# Reading a minibinder interface, mutation by mutation

The target is a metal-dependent transcriptional regulator from Oscillospiraceae, and the sequence here may cover just one domain. The binder is a helical minibinder of 94 residues.

Target sequence: MSAPMSTARLRYLLTIYQLGQGGPVRSVQIADRLDVTRASVNRMLAVLTREQVVQKEHYGRVQLTAQGLELASRCWRQYSDLCQVLESRLDLPAEQLSSQAIAVVADLGPDGVQGILDSVGRPA

Starting binder sequence: SVREELKAIRKMSEEEFLALFNALANDLVSAVENGESDKIVDQAAELLLNAILAAKPSNKRVAIEELKELRRKSKSPLLRKIYSDFIKEVEASL

Folding the sequences together gives this model.
């Protein structure tokens, strides 16, 4: 059973995945996209590096590891599926749907979210 | 904010951009010549590269010529490699 991930770590993971399309990104791009400080990005990248989810390269380049890419792609799929379910079931603004989906994926972890998605997709 | 800083760099005139370029390039050269750690040198390099990549295309082209001149004058294998890496990345960004 996967441990829960903080909402902040999930936002960074998904941002790196989206920006890089599986390839490297720059730490300044992450700061720009998330509208956070360079110090905040550096702090989170240190955490993700310690967890072997990302690896740092020269001049501020960051790349997902093989483990990180697998995790990010699964989280991205679940995040996207959950956004679609929430959009179809709730009349909420897109930003609120995104933040709710991120919170659910972060709190339940990949296995828990998959269980929800499996149950919601079943016919009545 | 980082976003506002990047926007400001993109709007710089050539004169303003060269002033920023020279300040950051001097910091990088000083870090290498003072024997600073690899981490400090890499951070100084990152700041210069980020500024160049944020610049408008005409200033990126100016930066490429400045990097070629810095590379030509440098006796440091490390700095020559950094300048070559930068030229390649900036050209790819155009």
């Amino acid at each position: 059973m996967s441990a829960p991930m903080s909402t902040a770590r999930l936002r960074y993971l998904l941002t790196i995945y989206q920006l890089g399309q599986g390839g490297p990104v720059r730490s300044v791009q992450i700061a720009d996209r998330l509208d956070v400080t360079r110090a905040s990005v550096n702090r989170m990248l240190a955490v993700l590096t310690r967890e072997q989810v990302v690896q740092k390269e020269h001049y501020g380049r960051v790349q997902l590891t093989a483990q990180g890419l697998e995790l990010a792609s699964r989280c991205w799929r679940q995040y996207s599926d959950l956004c679609q379910v929430l959009e179809s079931r709730l009349d909420l603004p897109a930003e609120q749907l995104s933040s709710q989906a991120i919170a659910v994926v972060a709190d339940l972890g990949p296995d828990g979210v998959q269980g929800i998605l499996d149950s919601v997709g079943r016919p009545a | 904010s980082v976003r506002e800083e990047l926007k400001a760099i993109r709007k710089m005139s050539e004169e303003e951009f060269l002033a920023l370029f020279n300040a950051l390039a001097n910091d990088l050269v000083s870090a290498v010549e003072n024997g600073e750690s690899d981490k400090i040198v890499d951070q100084a390099a990152e700041l210069l590269l980020n500024a160049i990549l944020a610049a408008k295309p005409s200033n990126k082209r100016v930066a490429i010529e400045e990097l070629k001149e810095l590379r030509r004058k440098s006796k440091s294998p490390l700095l020559r490699k950094i300048y070559s890496d930068f030229i390649k990345e900036v050209e790819a960004s155009l």

The site on the target combines a mostly helical stretch, from R26 to R38, with a strand-and-loop segment from E57 to R61. It offers positive charges (R26, R38, R61), negative charges (D32, D35), small nonpolar side chains (V28, A31) and the aromatic ring of Y59. The binder faces it with helices 1, 3 and 5.

All structures and binding changes described here are computational predictions, not experimental observations.

## 1. N50D

Binder N50, in helix 3, rests against target V28. What happens when its amide becomes a carboxylate?

Result: N50D is predicted to be beneficial, and this variant becomes the current lead. D50 keeps the V28 contact and adds salt bridges to target R26 and R38. The likely advantage is a negative charge within reach of these arginines, with almost no change in shape.

Other contacts shift too. Target R38 leaves binder V2 and E5 and pairs with binder E46, while binder R3 gains a salt bridge to target D35.

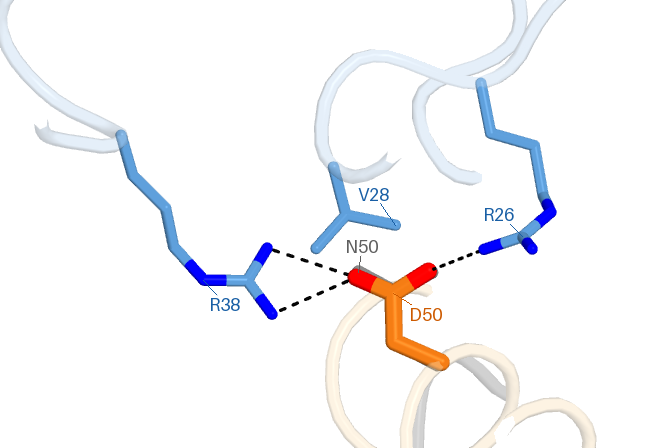
N50D is shown with the old side chain in gray, the new one in orange, and target R26, V28 and R38 in blue. Here and below, any dashes link polar atoms that lie close in one sampled model; the text goes by what most predictions agree on, which may be fewer bonds.

## 2. E46D, D50E, L53F, D85G

In helix 3, E46D shortens one acid, D50E lengthens another and L53F adds a ring, while D85G removes a side chain from helix 5. How does the complex respond?

Result: Computed binding goes down sharply, and the current lead stays. The variant cannot be placed reliably on the target. In the lead, binder E46 hydrogen-bonds to target S27, binder D50 pairs with the target arginines, and binder D85 hydrogen-bonds to target Y59. Such interactions depend on reach as well as charge, which may matter here, but no single mutation can be blamed.

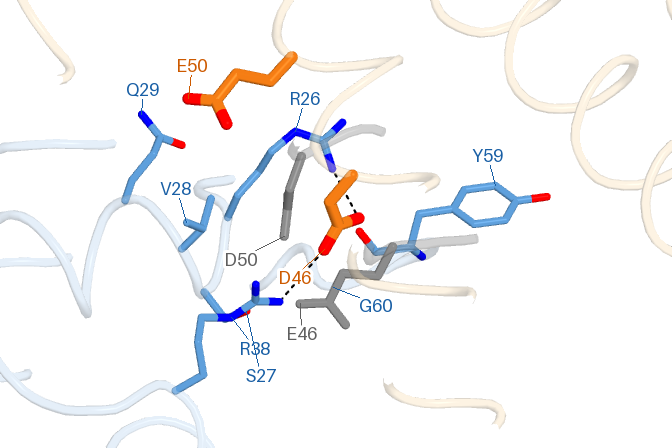
E46D and D50E appear with target residues including R26, S27, R38 and Y59.

## 3. V2T

Threonine is about the size of valine but carries a hydroxyl. Does V2T, at the start of helix 1, make a difference?

Result: The mutation is expected to reduce affinity and is dropped. Binder V2 touches target A31 and D32, whereas T2 retains only A31. A fully nonpolar side chain seems to fit better against this face of the target helix.

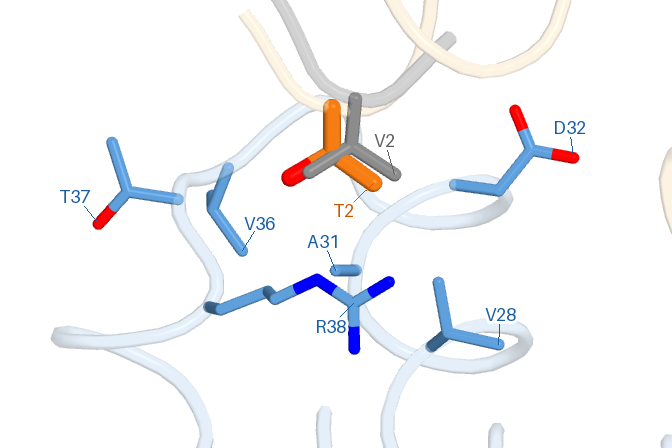
V2T is drawn with nearby target residues, including V28, A31 and D32.

## 4. L6A, E46F, D50E, I82Y

Suppose L6A trims helix 1, E46F and D50E alter the acids of helix 3, and I82Y adds a ring to helix 5. What follows?

Result: The combination is predicted to be strongly deleterious, so the lead is unchanged. No dependable bound arrangement emerges. In the lead, binder L6 covers target V28, binder I82 meets target Y59, and binder E46 bonds with target S27 and R38. Phenylalanine cannot reproduce those polar bonds, one of several plausible causes.

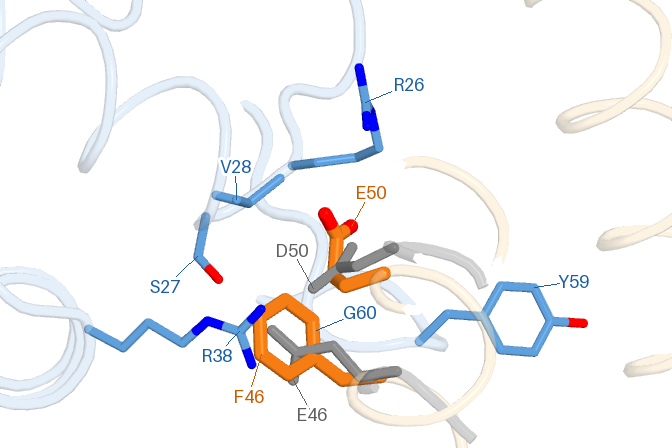
E46F and D50E are shown with target R26, S27, V28, R38, Y59 and G60.

## 5. L6R, A45I, E46F, L53S

L6R and L53S replace leucines with polar residues, while A45I and E46F add nonpolar bulk to helix 3. How does this redistribution fare?

Result: It is predicted to destabilize the complex severely and is not kept. With no trustworthy model of the bound variant, only the old contacts offer clues. Binder A45 and E46 both lie against target Y59, so larger residues could crowd its ring. The leucines' contacts with target V28 and R26 are also at risk.

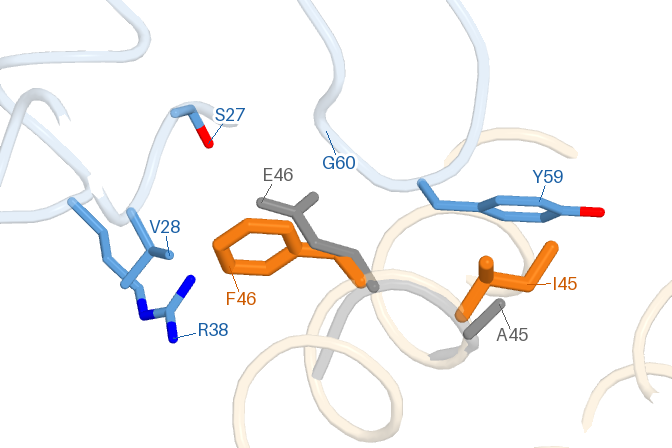
E46F and A45I are overlaid on the current lead's pose, beside target S27, V28, R38, Y59 and G60.

## 6. K39P

Proline restricts the backbone. What does K39P do early in binder helix 3?

Result: The mutation is predicted to be neutral, and the lead keeps K39. Neither residue makes lasting contact with the target. Proline is often tolerated near the beginning of a helix, which may explain the lack of a penalty.

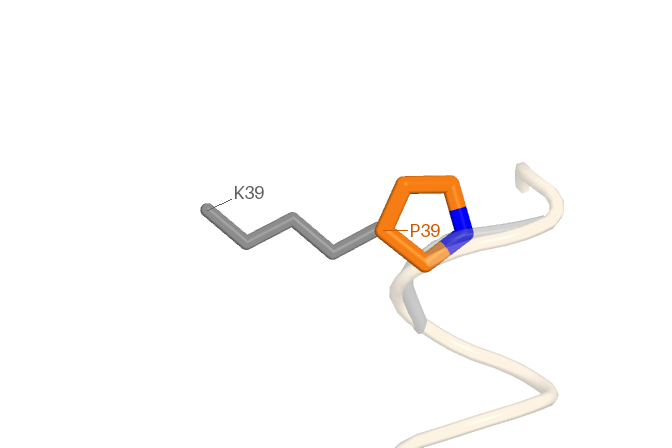
K39P is shown with no target residue close enough to draw.

## 7. R72K

R72K exchanges one positive side chain for another in helix 4. Does the choice matter?

Result: Computed binding stays about level, and R72 is retained. Neither arginine nor lysine engages the target steadily from here, and the charge is preserved, so the interface presumably feels little change.

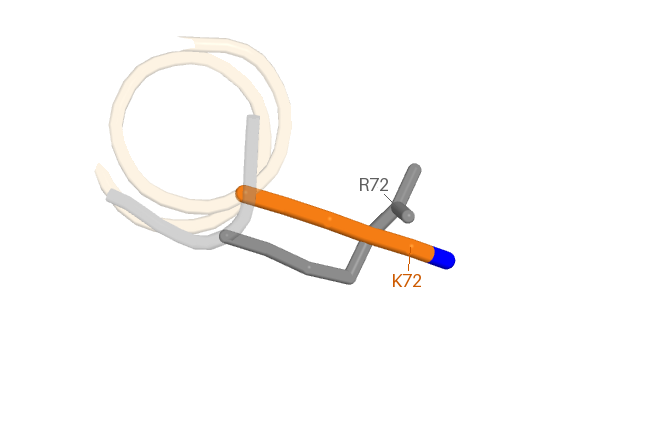
R72K appears without target residues, as none is near enough.

## 8. E46K, D50Y, L53G, I82F

What if E46K reverses a charge, D50Y and I82F introduce rings, and L53G removes a side chain?

Result: A large reduction in affinity is expected, and the lead stands. The variant finds no convincing position on the target. Binder E46 and D50 both pair with target R38 in the lead, so removing these acids and adding a lysine plausibly turns attraction into repulsion. Glycine may also weaken helix 3, though these effects cannot be separated.

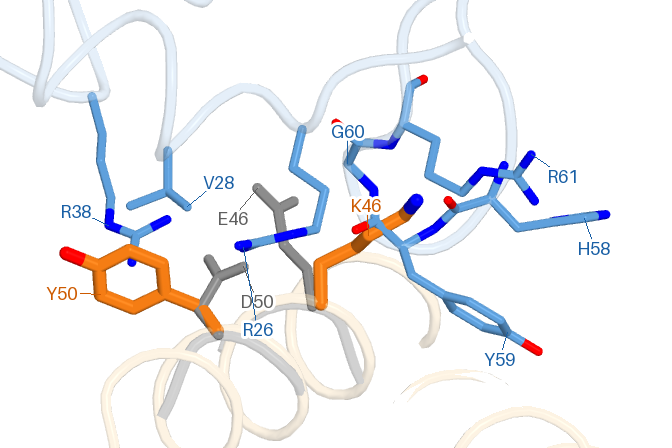
D50Y and E46K are superimposed on the current lead's pose, with target residues including R26, V28, R38 and Y59.

## 9. L53D

Binder L53, in helix 3, lies against the positively charged target R26. What does an aspartate do in its place?

Result: L53D is predicted to be deleterious and is set aside. D53 only grazes R26 and forms no salt bridge. Binder L49 picks up contact with R26, and binder D42 gains a hydrogen bond to target H58, but these apparently do not compensate. Arginine offers a sizeable surface as well as a charge, and leucine probably covers it better than the shorter aspartate.

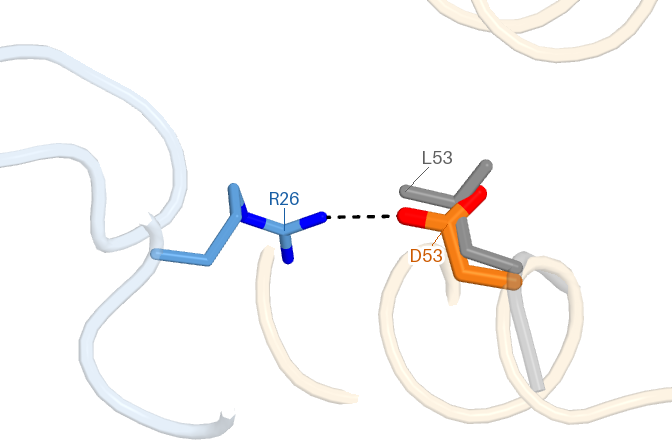
L53D is drawn beside target R26.

## 10. D42H, L49A, L53S, E89D

D42H puts a ring into helix 3, while L49A, L53S and, in helix 5, E89D all shorten side chains. Where does that leave the design?

Result: Computed binding goes down steeply, and the mutations are discarded. Binder H42 still touches target Y59 but lacks the aspartate's hydrogen bond to the Y59 backbone and its contact with target H58. Binder A49 scarcely reaches Y59, and binder S53 only brushes target R26.

Binder D89 gains a salt bridge to target R61, yet binder D85 lets go of Y59 and binder E46 loses target R38. The cost probably reflects this widespread loosening.

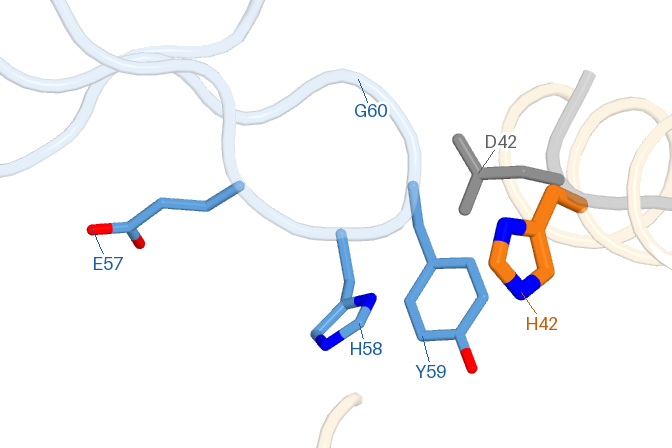
D42H appears with target E57, H58, Y59 and G60.

## 11. D42Y, E46L, D85N, F86Y

D42Y, E46L and D85N replace acids with uncharged residues, and F86Y adds a hydroxyl. How are these changes to helices 3 and 5 received?

Result: They are expected to reduce affinity greatly, leaving the lead in place. The variant's bound geometry is too uncertain to interpret. All the original residues border target Y59, with binder D42 and D85 hydrogen-bonding to it. This suggests that the tyrosine's surroundings need well-placed polar groups as well as nonpolar surface.

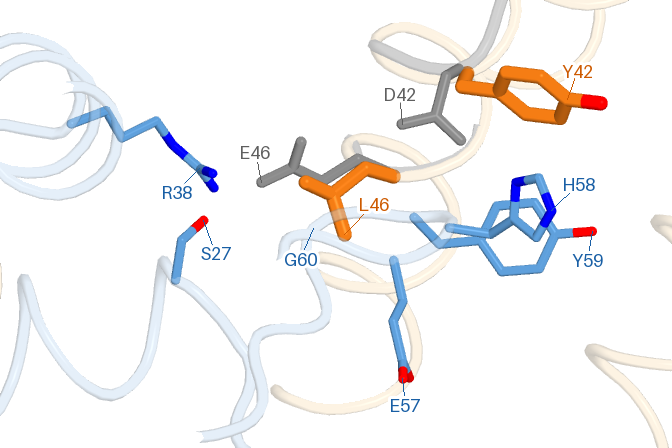
E46L and D42Y are laid over the current lead's pose, near target residues including S27, R38, H58 and Y59.

## 12. L6K

Binder L6, in helix 1, touches both target V28 and target D32. How does lysine compare?

Result: L6K is predicted to destabilize the complex greatly, so leucine stays. K6 forms a salt bridge with D32 but gives up V28. Binder V2 now reaches V28, while binder R3 loses its hydrogen bond to the backbone of target R33. The likely lesson is that a new charge pair need not repay the loss of a good nonpolar fit.

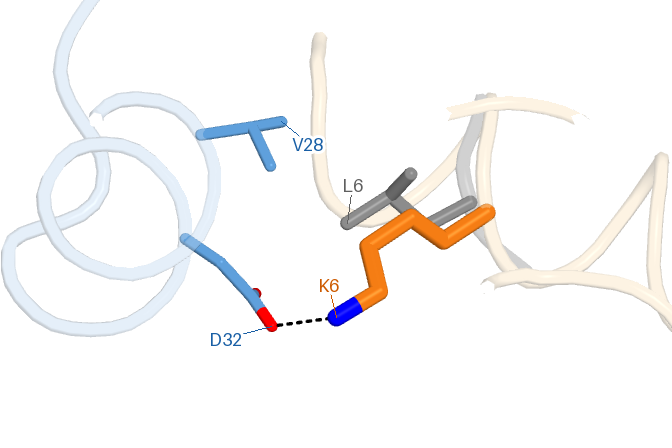
L6K is shown with target V28 and D32.

## 13. L24H, E66Q, S76N, F86L

Consider L24H in helix 2, E66Q in helix 4, S76N in a loop and F86L in helix 5. What is their joint effect?

Result: They are expected to enhance affinity, and all four pass into the new current lead. Only binder position 86 touches the target steadily, with leucine meeting Y59 as phenylalanine does.

Nearby, binder L49 shifts from target Y59 to R26, and binder D42 gains a hydrogen bond to target H58. Target R38 trades its salt bridge with binder E46 for one with binder E5. The smaller leucine may let the interface settle differently, but F86L is never tested alone, and the other mutations could contribute through the fold.

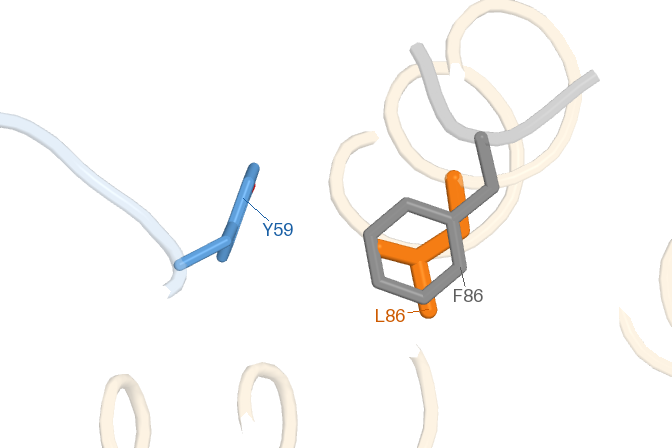
F86L is drawn next to target Y59.

## 14. A45M, E46L, L47E, L49Q

A45M, E46L, L47E and L49Q rearrange the polar and nonpolar groups in the middle of helix 3. What do you expect?

Result: The set is predicted to be highly deleterious and is not carried forward. No reliable complex is obtained. In the lead, binder A45 and E46 meet target Y59, while binder L47 and L49 lean on target R38 and R26, respectively. Changing them together probably disturbs both parts of the site.

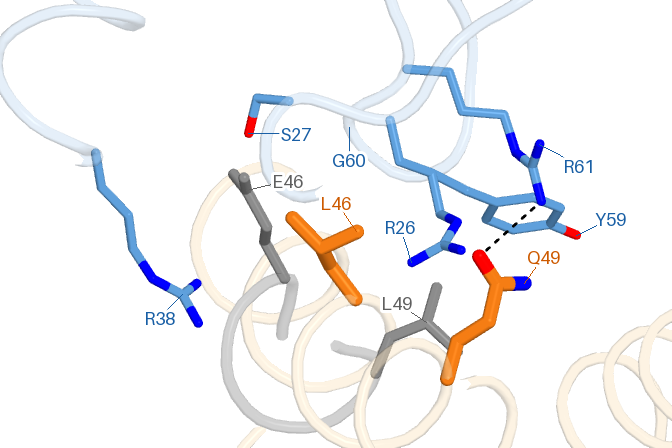
E46L and L49Q appear with target residues including R26, S27, R38 and Y59.

## 15. L20Q

L20Q puts a polar amide in place of a leucine in helix 2. Does binding respond?

Result: Affinity is expected to remain essentially unchanged, and the lead keeps L20. Neither side chain has a persistent partner on the target. That fits the outcome, although it says little about the stability of the binder's own fold.

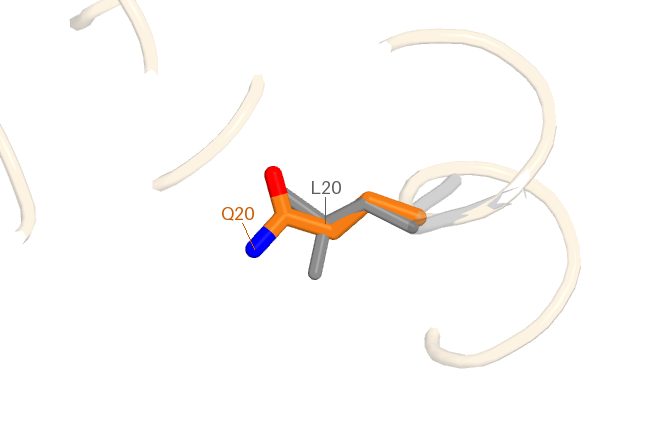
L20Q is shown with no target residue in drawing range.

## 16. A45M

Binder A45 sits against target Y59. What happens when A45M alone supplies a longer nonpolar side chain?

Result: Computed binding goes down by a wide margin, so alanine stays. M45 still touches Y59, but binder D42 no longer rests against that residue. Binder L49 moves from target R26 to Y59, and binder E5 loses its salt bridge to target R38. The extra bulk appears to displace its neighbors, suggesting there is little spare room here.

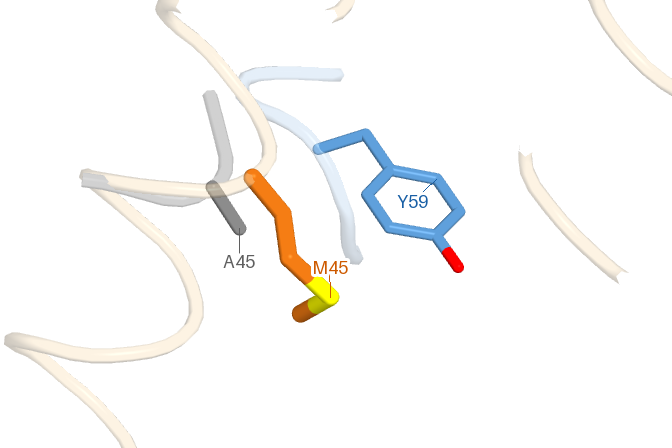
A45M is drawn with target Y59.

## 17. K39P

How does K39P behave in helix 3 now that the lead also carries the mutations of variant 13?

Result: It is again predicted to be neutral and is not adopted. Binder position 39 has no steady target contact with either residue, consistent with its tolerance in both backgrounds.

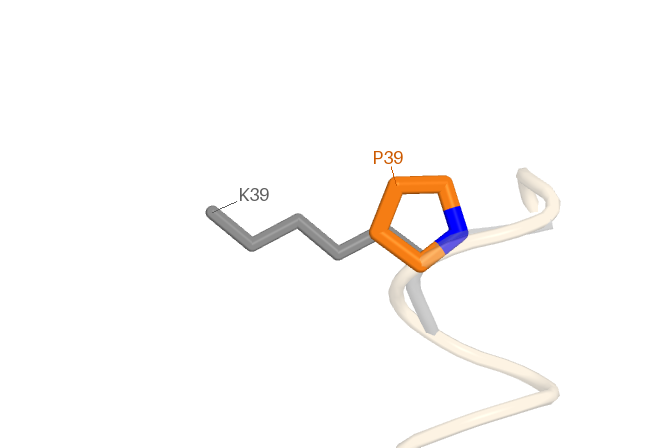
K39P appears with no target residue near enough to include.

## The best design and what the target asks of a binder

The best design is variant 13, which carries L24H, N50D, E66Q, S76N and F86L. Its predicted binding is far better than that of the starting design, and its interface is modelled with confidence.

Final binder sequence: SVREELKAIRKMSEEEFLALFNAHANDLVSAVENGESDKIVDQAAELLLDAILAAKPSNKRVAIEQLKELRRKSKNPLLRKIYSDLIKEVEASL

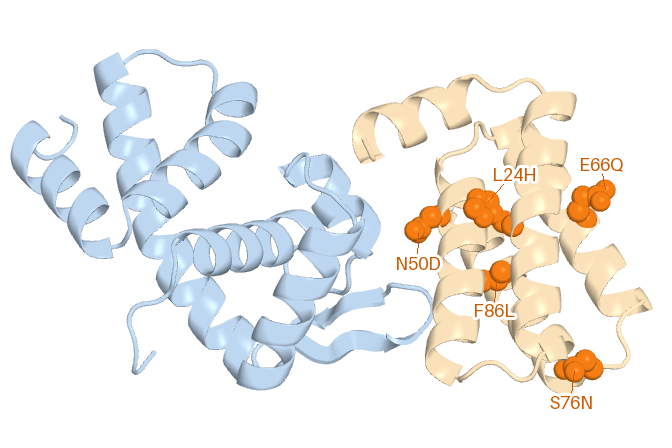
The whole final complex shows the target in pale blue, the binder in pale orange, and side chains that differ from the start as orange spheres.

At target R26 and R38, the predictions favor an aspartate at binder position 50, flanked by leucines at 47, 49 and 53. Placement matters, since the same acid at 53 lowers computed binding. Along target V28, A31 and D32, they favor nonpolar binder V2 and L6. Binder R3, E5 and E89 add salt bridges, R3 to target D32 and D35, E5 to target R38, and E89 to target R61.

Around target Y59, the favored binder has a small A45, nonpolar I82 and L86, and hydrogen-bonding D42 and D85. Binder E46 adds a hydrogen bond to target S27 and looks worth preserving: every variant that changes it lacks a reliable bound structure, although none changes it alone.

The predictions argue against bulk at binder position 45, against replacing several interface acids at once, and against trading the nonpolar contacts at 2, 6 and 53 for polar ones, even when a complementary charge lies nearby.